Student: The site on this target, the UPF0102 protein HNQ57_002397 from Gammaproteobacteria, features a phenylalanine on a loop, right beside an arginine. How does the 64-residue minibinder meet it?

Target: MWPKLGPTNTGKRAEQAACRYLQKHKLKIIAKNYSCRFGEIDIVCLSDQHLVFVEVRYRRTAHYGSAAETVNFAKQQRIILTARHYLSCNAGAKQYSELPCRFDVIEASPGNSGELQLNWLPNAFQE

Starting binder: NNEVTANVADAIYDIVEENKGGSKEELRRYLLRRVERARRRHGISRRQVRFLRELIDYLLRQAQ

The predicted pose of the binder on its target:
Amino acid sequence: MWPKLGPTNTGKRAEQAACRYLQKHKLKIIAKNYSCRFGEIDIVCLSDQHLVFVEVRYRRTAHYGSAAETVNFAKQQRIILTARHYLSCNAGAKQYSELPCRFDVIEASPGNSGELQLNWLPNAFQE
Amino acid sequence: NNEVTANVADAIYDIVEENKGGSKEELRRYLLRRVERARRRHGISRRQVRFLRELIDYLLRQAQ
Repeated sequence: MWPKLGPTNTGKRAEQAACRYLQKHKLKIIAKNYSCRFGEIDIVCLSDQHLVFVEVRYRRTAHYGSAAETVNFAKQQRIILTARHYLSCNAGAKQYSELPCRFDVIEASPGNSGELQLNWLPNAFQE
Repeated sequence: NNEVTANVADAIYDIVEENKGGSKEELRRYLLRRVERARRRHGISRRQVRFLRELIDYLLRQAQ
């Protein structure tokens, strides 16, 4: 079992692994842990065709269903609103304002040996 | 202007929090008038206005 300082340490490791995974798939990380009064976005990255907003989820077991079942509608709406805040209120984001957006989920869970296993769900929800 | 848009968004949040017990339709009209005044005075873009309108609708739904 992986030793813990608390849930936030595990979450940080999951986010770091997700960033490396996305970079390995040729996406450019452009922001991490963007936050405003309306919500948070774990990772903002750029593909050839989209500005991609990524929610990273850590689960102790991989028994849960699809990403839509684990990111409920209220949380999806909060993420979408925060992405719009990023684009409208962040001076560093002006250059991306015309790109189509995509919302992805990466689920992380421990494997049998304690290593993180990642499940990337591109385009997990839309709005 | 991204800073102006950010400041208006924060003000909308505060106003909705302060007025949860009142008429949502009247509050929505009031907030939309405030957004239009900010557009005229500070020249925020159509996209930024659309964001602020969507923020108003989102916050009023959450206030139920």

Tutor: That is the target's Phe38, next to Arg37. Binder helices 1 and 3 both touch it, and they also cover a mostly helical stretch of the target from Leu81 onward. All structures here are modeled, and every effect on binding is an estimate that no experiment has checked. Each mutant is compared with the incumbent, the best design so far.

Student: What does Asp10Trp do in binder helix 1?

Tutor: Its predicted effect is strongly negative. Asp10 makes a salt bridge and a backbone hydrogen bond with the target's Arg37, whereas the mutant has no reliable docking position. Lost charge, added bulk or both could be responsible.

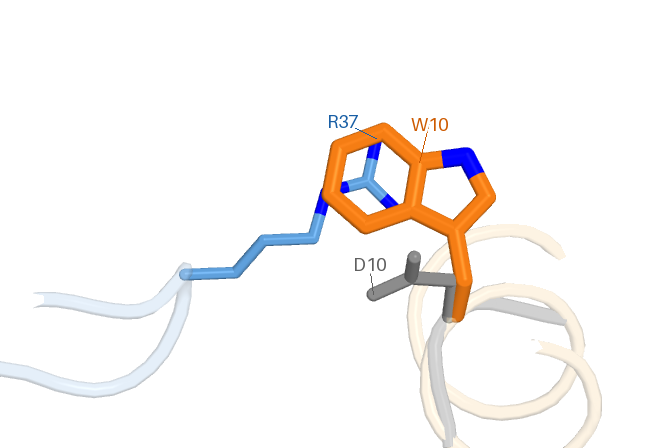
Asp10Trp is overlaid on the earlier pose, with the old side chain gray, the new one orange and target Arg37 blue. Here and below, any dashes link polar atoms that lie close in one sampled model; the description keeps to bonds found in a majority of the models.

Student: And Leu55Lys, in helix 3?

Tutor: The prediction is strongly negative here too. Leu55 rests against the target's Phe38 and Leu81, and with lysine the binder cannot be placed confidently. That greasy patch probably resists burying a charge.

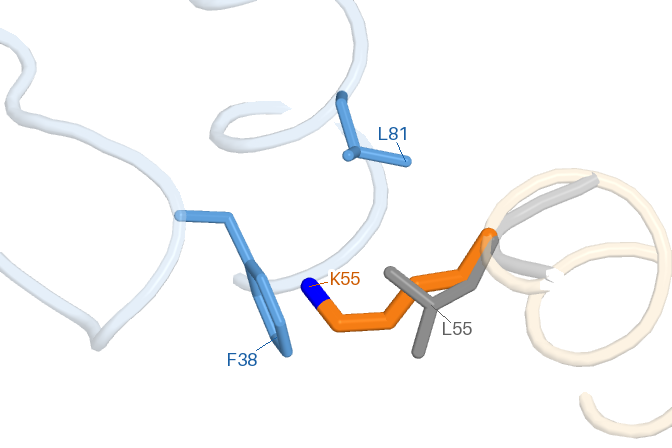
Leu55Lys is overlaid on the earlier pose beside target Phe38 and Leu81.

Student: How about Arg47Met, on the same helix?

Tutor: It has a large positive predicted effect and becomes the incumbent. Arginine forms a salt bridge with target Glu98 and a hydrogen bond to the backbone of Ser97. Methionine instead lies against target Leu87 and Ser97, suggesting that nonpolar contact is worth more here than those polar links.

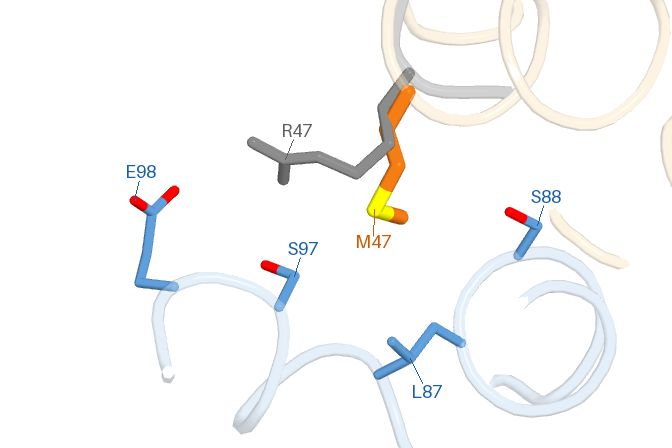
Arg47Met is shown with target Leu87, Ser88, Ser97 and Glu98.

Student: What happens with Leu55Gln?

Tutor: The predicted effect is sharply negative. Leucine's fit against target Phe38 and Leu81 gives way to an uncertain complex. Glutamine is uncharged, so polarity alone seems enough to upset this position.

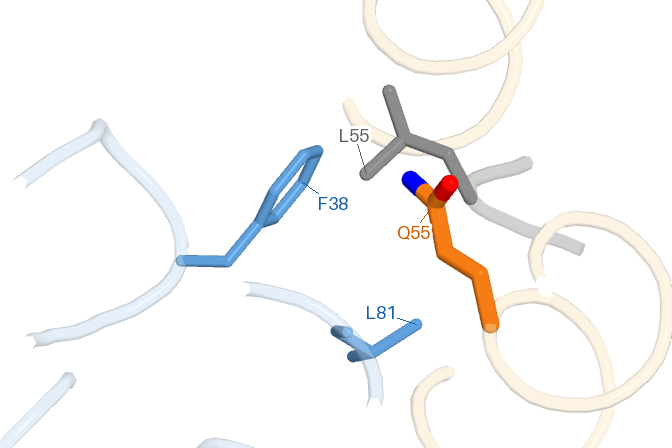
Leu55Gln appears beside target Phe38 and Leu81.

Student: And Thr5Arg, in helix 1?

Tutor: Strongly negative, by the prediction. Thr5 sits against target Ser88 and Cys89, and the mutant finds no dependable placement. A long, charged side chain may not fit where compact threonine does.

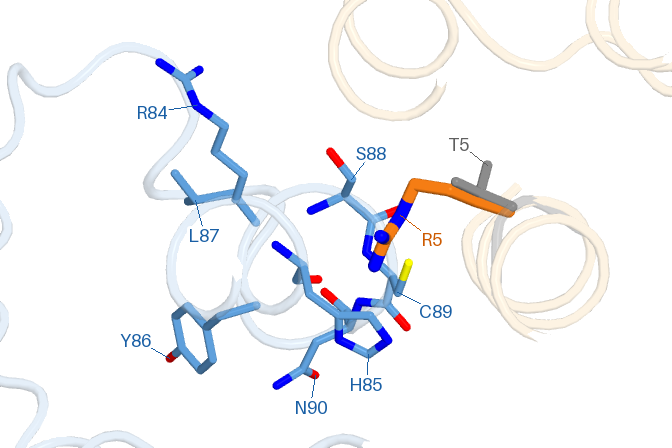
Thr5Arg is overlaid on the earlier pose along target Arg84 through Asn90.

Student: What comes of Tyr58Ala, in helix 3?

Tutor: A large negative effect is predicted. Tyrosine covers target Leu81, and with alanine the binding arrangement becomes unclear. A methyl group is probably too short to replace the ring.

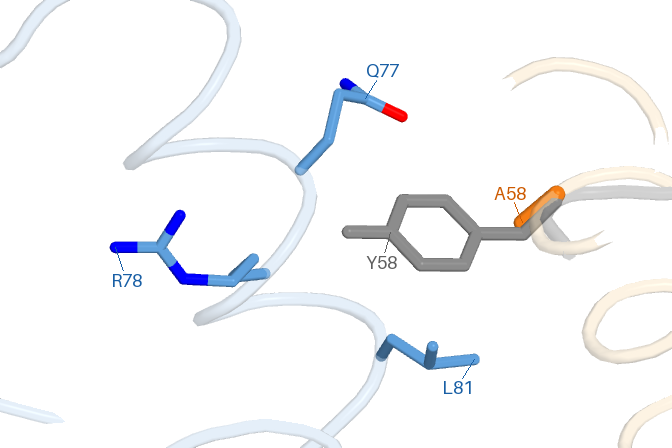
Tyr58Ala is overlaid on the earlier pose near target Gln77, Arg78 and Leu81.

Student: What about Asn2Gln, at the start of helix 1?

Tutor: The predicted effect is neutral, so asparagine stays. Both amides touch target Cys89, Asn90 and Ala91. Glutamine loses the hydrogen bond to the Asn90 backbone, which apparently matters little.

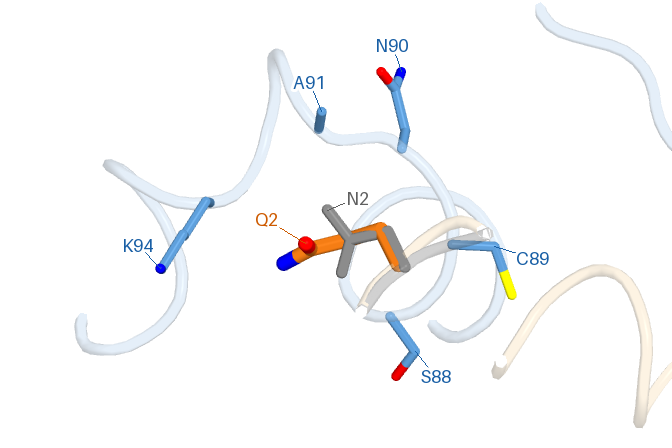
Asn2Gln is shown with target Ser88 through Ala91 and Lys94.

Student: How does Glu54Met fare in helix 3?

Tutor: Its predicted effect is positive, and it joins Met47 in the incumbent. Glutamate touches target Arg84 and forms a salt bridge with it. Methionine gives up the charge pairing but stays against Arg84 and reaches target Leu81, plausibly extending the hydrophobic patch.

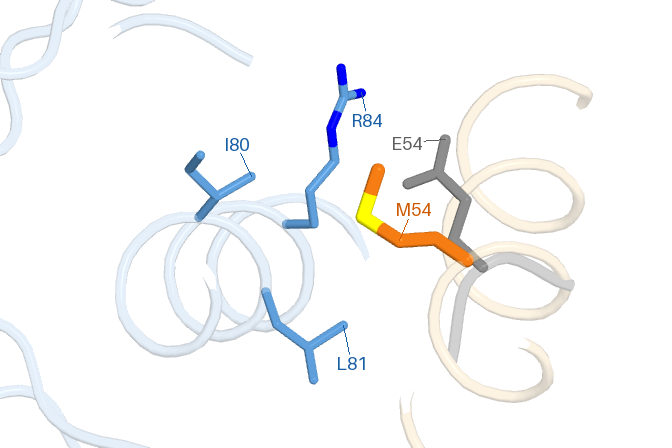
Glu54Met appears with target Ile80, Leu81 and Arg84.

Student: And Asn2Tyr?

Tutor: The prediction is positive, and this edit is carried forward too. Tyrosine keeps asparagine's contacts with target Cys89, Asn90 and Ala91 and adds Ser88 and Lys94. Its broad ring likely covers surface that neither amide does.

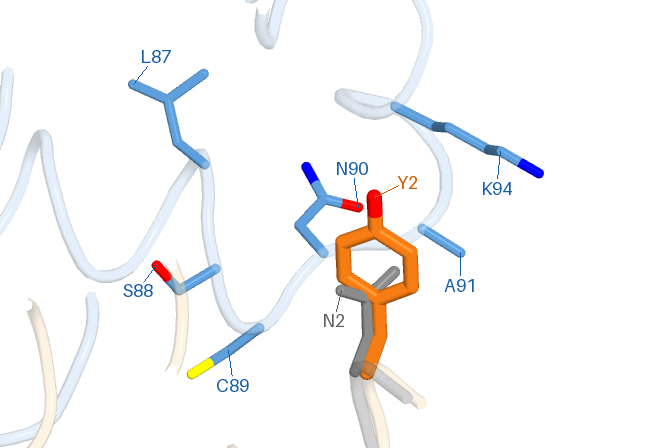
Asn2Tyr is shown with target Leu87 through Ala91 and Lys94.

Student: What does Phe51Ala do in helix 3?

Tutor: It has a strongly negative predicted effect. Phe51 lies across target Leu81, Arg84, His85, Ser88 and Cys89, and without its ring no convincing complex emerges. Alanine presumably leaves a hollow in the middle of the interface.

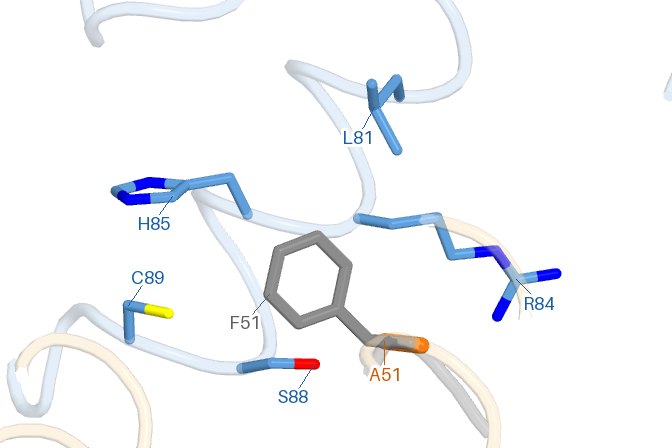
Phe51Ala is overlaid on the earlier pose with target Leu81, Arg84, His85, Ser88 and Cys89.

Student: How about Tyr13Leu, in helix 1?

Tutor: Essentially no change is predicted, and the incumbent stands. Leucine touches target Arg37 and Phe38 as tyrosine does, so an aromatic ring seems optional. Elsewhere, binder Phe51 gains contact with target Phe38 and binder Tyr58 with target Arg78, while binder Met54 loses target Leu81.

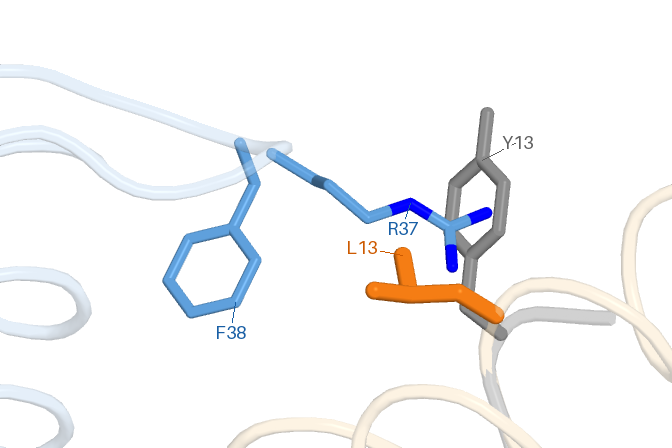
Tyr13Leu appears beside target Arg37 and Phe38.

Student: And Arg34Tyr, in helix 2?

Tutor: Its predicted effect is neutral, and it is not kept. Neither side chain makes lasting contact with the target, which likely explains the indifference.

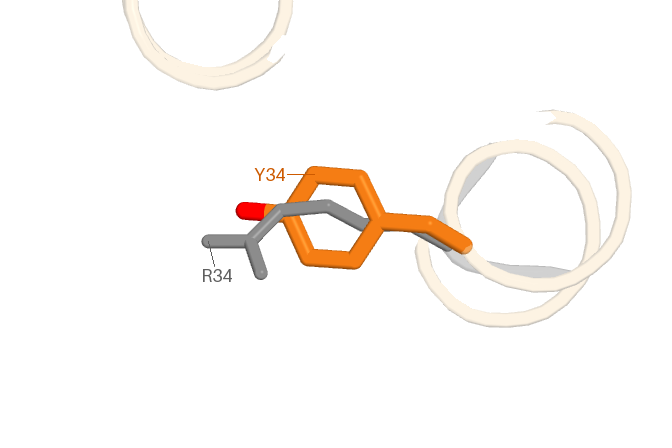
Arg34Tyr is shown with no target residue near enough to draw.

Student: What happens with Tyr13Glu?

Tutor: The predicted effect is strongly negative. Glutamate still touches target Arg37 and Phe38 and even adds a salt bridge to Arg37, so the contacts alone don't explain it. Since leucine is tolerated, the cost may lie in shielding a charge from water beside Phe38.

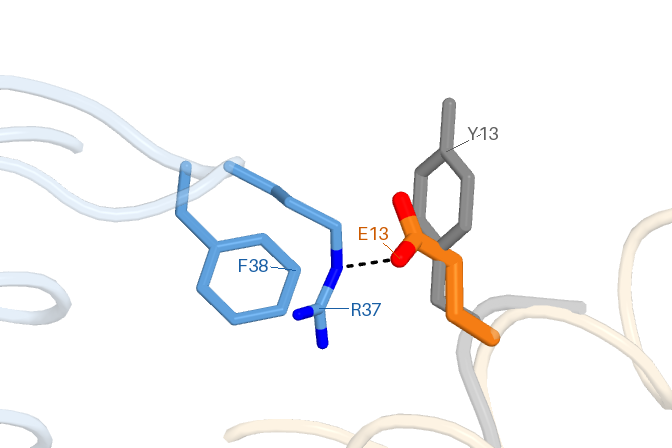
Tyr13Glu is shown with target Arg37 and Phe38.

Student: And its neighbor, Asp14Gln?

Tutor: That comes out neutral in the prediction, so aspartate remains. Its salt bridge to target Arg37 disappears, and glutamine makes no steady contact instead. This pairing looks dispensable, perhaps because binder Asp10 also engages that arginine.

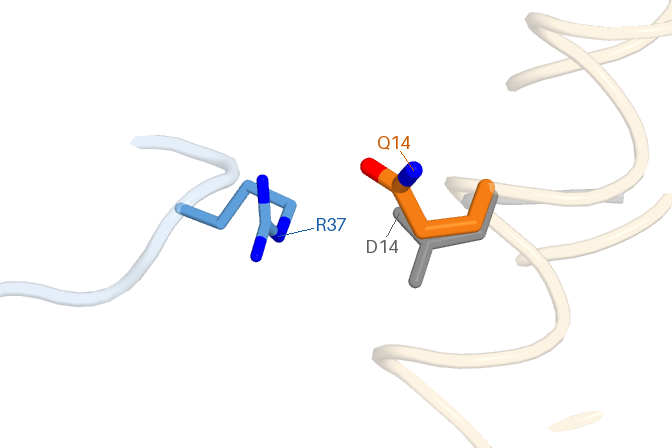
Asp14Gln appears near target Arg37.

Student: What does Met54Ser do?

Tutor: A negative effect is predicted. Serine hydrogen-bonds to target Arg84 but loses methionine's packing against Leu81 and Arg84. As with glutamate, a polar link seems a poor substitute for nonpolar coverage.

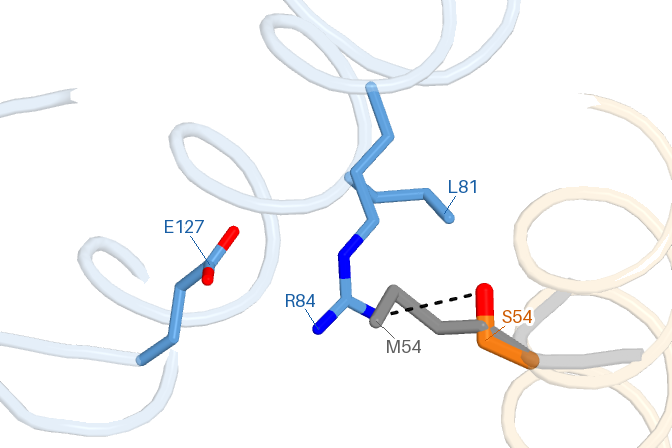
Met54Ser is shown with target Leu81, Arg84 and Glu127.

Student: What about Met47Arg, restoring the starting residue?

Tutor: The predicted effect is negative, so methionine stays. Arginine regains the hydrogen bond to the backbone of target Ser97, but gives up packing against Leu87 and Ser97 and brings its charge near target Arg84. Both lost packing and repulsion may contribute.

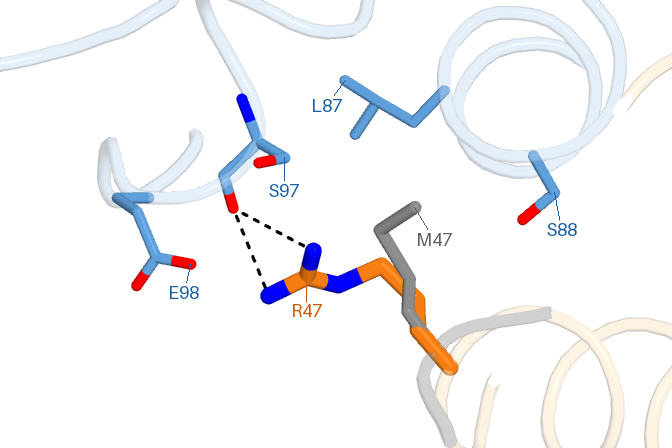
Met47Arg appears with target Leu87, Ser88, Ser97 and Glu98.

Student: How does Leu55Ile fare?

Tutor: The predicted effect is negligible, and leucine is retained. Isoleucine keeps contact with target Phe38 but not Leu81. Binder Phe51 also leaves Leu81, while binder Asp10 gains a backbone hydrogen bond to target Arg37. Given lysine and glutamine, hydrophobicity appears to matter more here than exact shape.

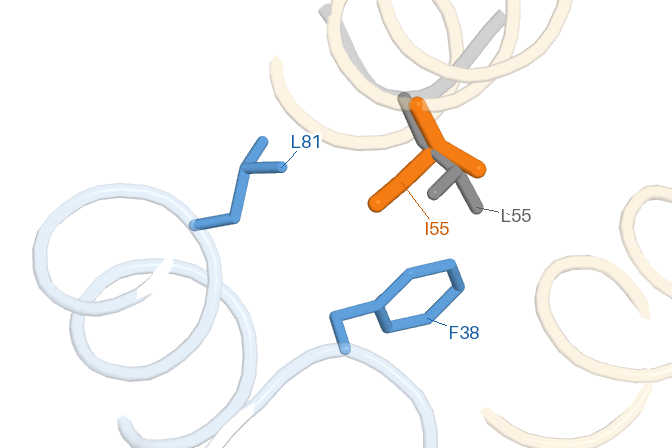
Leu55Ile is shown beside target Phe38 and Leu81.

Student: And Arg50Gln, in helix 3?

Tutor: The prediction is neutral, leaving the incumbent unchanged. Arg50 sits near the like-charged target Arg84, while glutamine has no consistent contact. Any repulsion it relieves is probably weak.

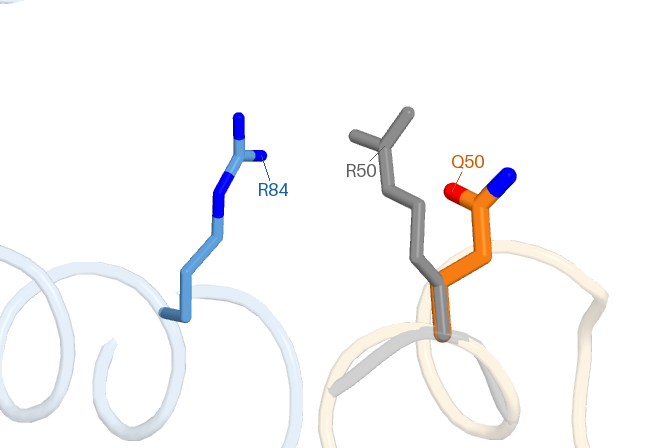
Arg50Gln appears near target Arg84.

Student: Which design is best overall?

Tutor: The one carrying Asn2Tyr/Arg47Met/Glu54Met. Against the start, its predicted effect is strongly positive, and its interface is modeled with confidence.

Final binder: NYEVTANVADAIYDIVEENKGGSKEELRRYLLRRVERARRRHGISRMQVRFLRMLIDYLLRQAQ

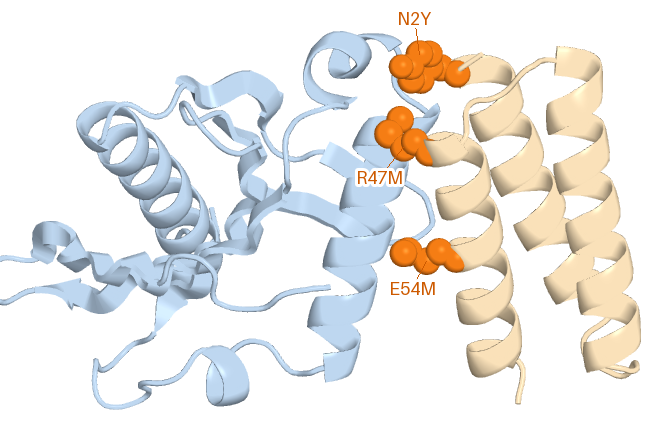
The whole final complex is shown with the target pale blue, the binder pale orange and the side chains from Asn2Tyr/Arg47Met/Glu54Met as orange spheres.

Student: So what does this target want from a binder?

Tutor: The predictions favor a hydrophobic face over the target's Phe38 and its helix from Leu81 to Cys89. On the binder, that means large side chains such as Phe51 and Tyr58, leucine or isoleucine at 55, and tyrosine or leucine at 13. Around that center, they favor methionine at 47 and 54, reaching target Leu87 and Leu81, a broad ring at 2, compact threonine at 5, and Asp10 paired with target Arg37. Binder positions 14, 34 and 50 tolerate the substitutions tried.

They argue against polar residues at 55, glutamate at 13, arginine at 5, tryptophan at 10, and trimming the rings at 51 or 58 to alanine. Although the site offers charged partners, nonpolar packing at 13, 47 and 54 is predicted to serve better than a salt bridge.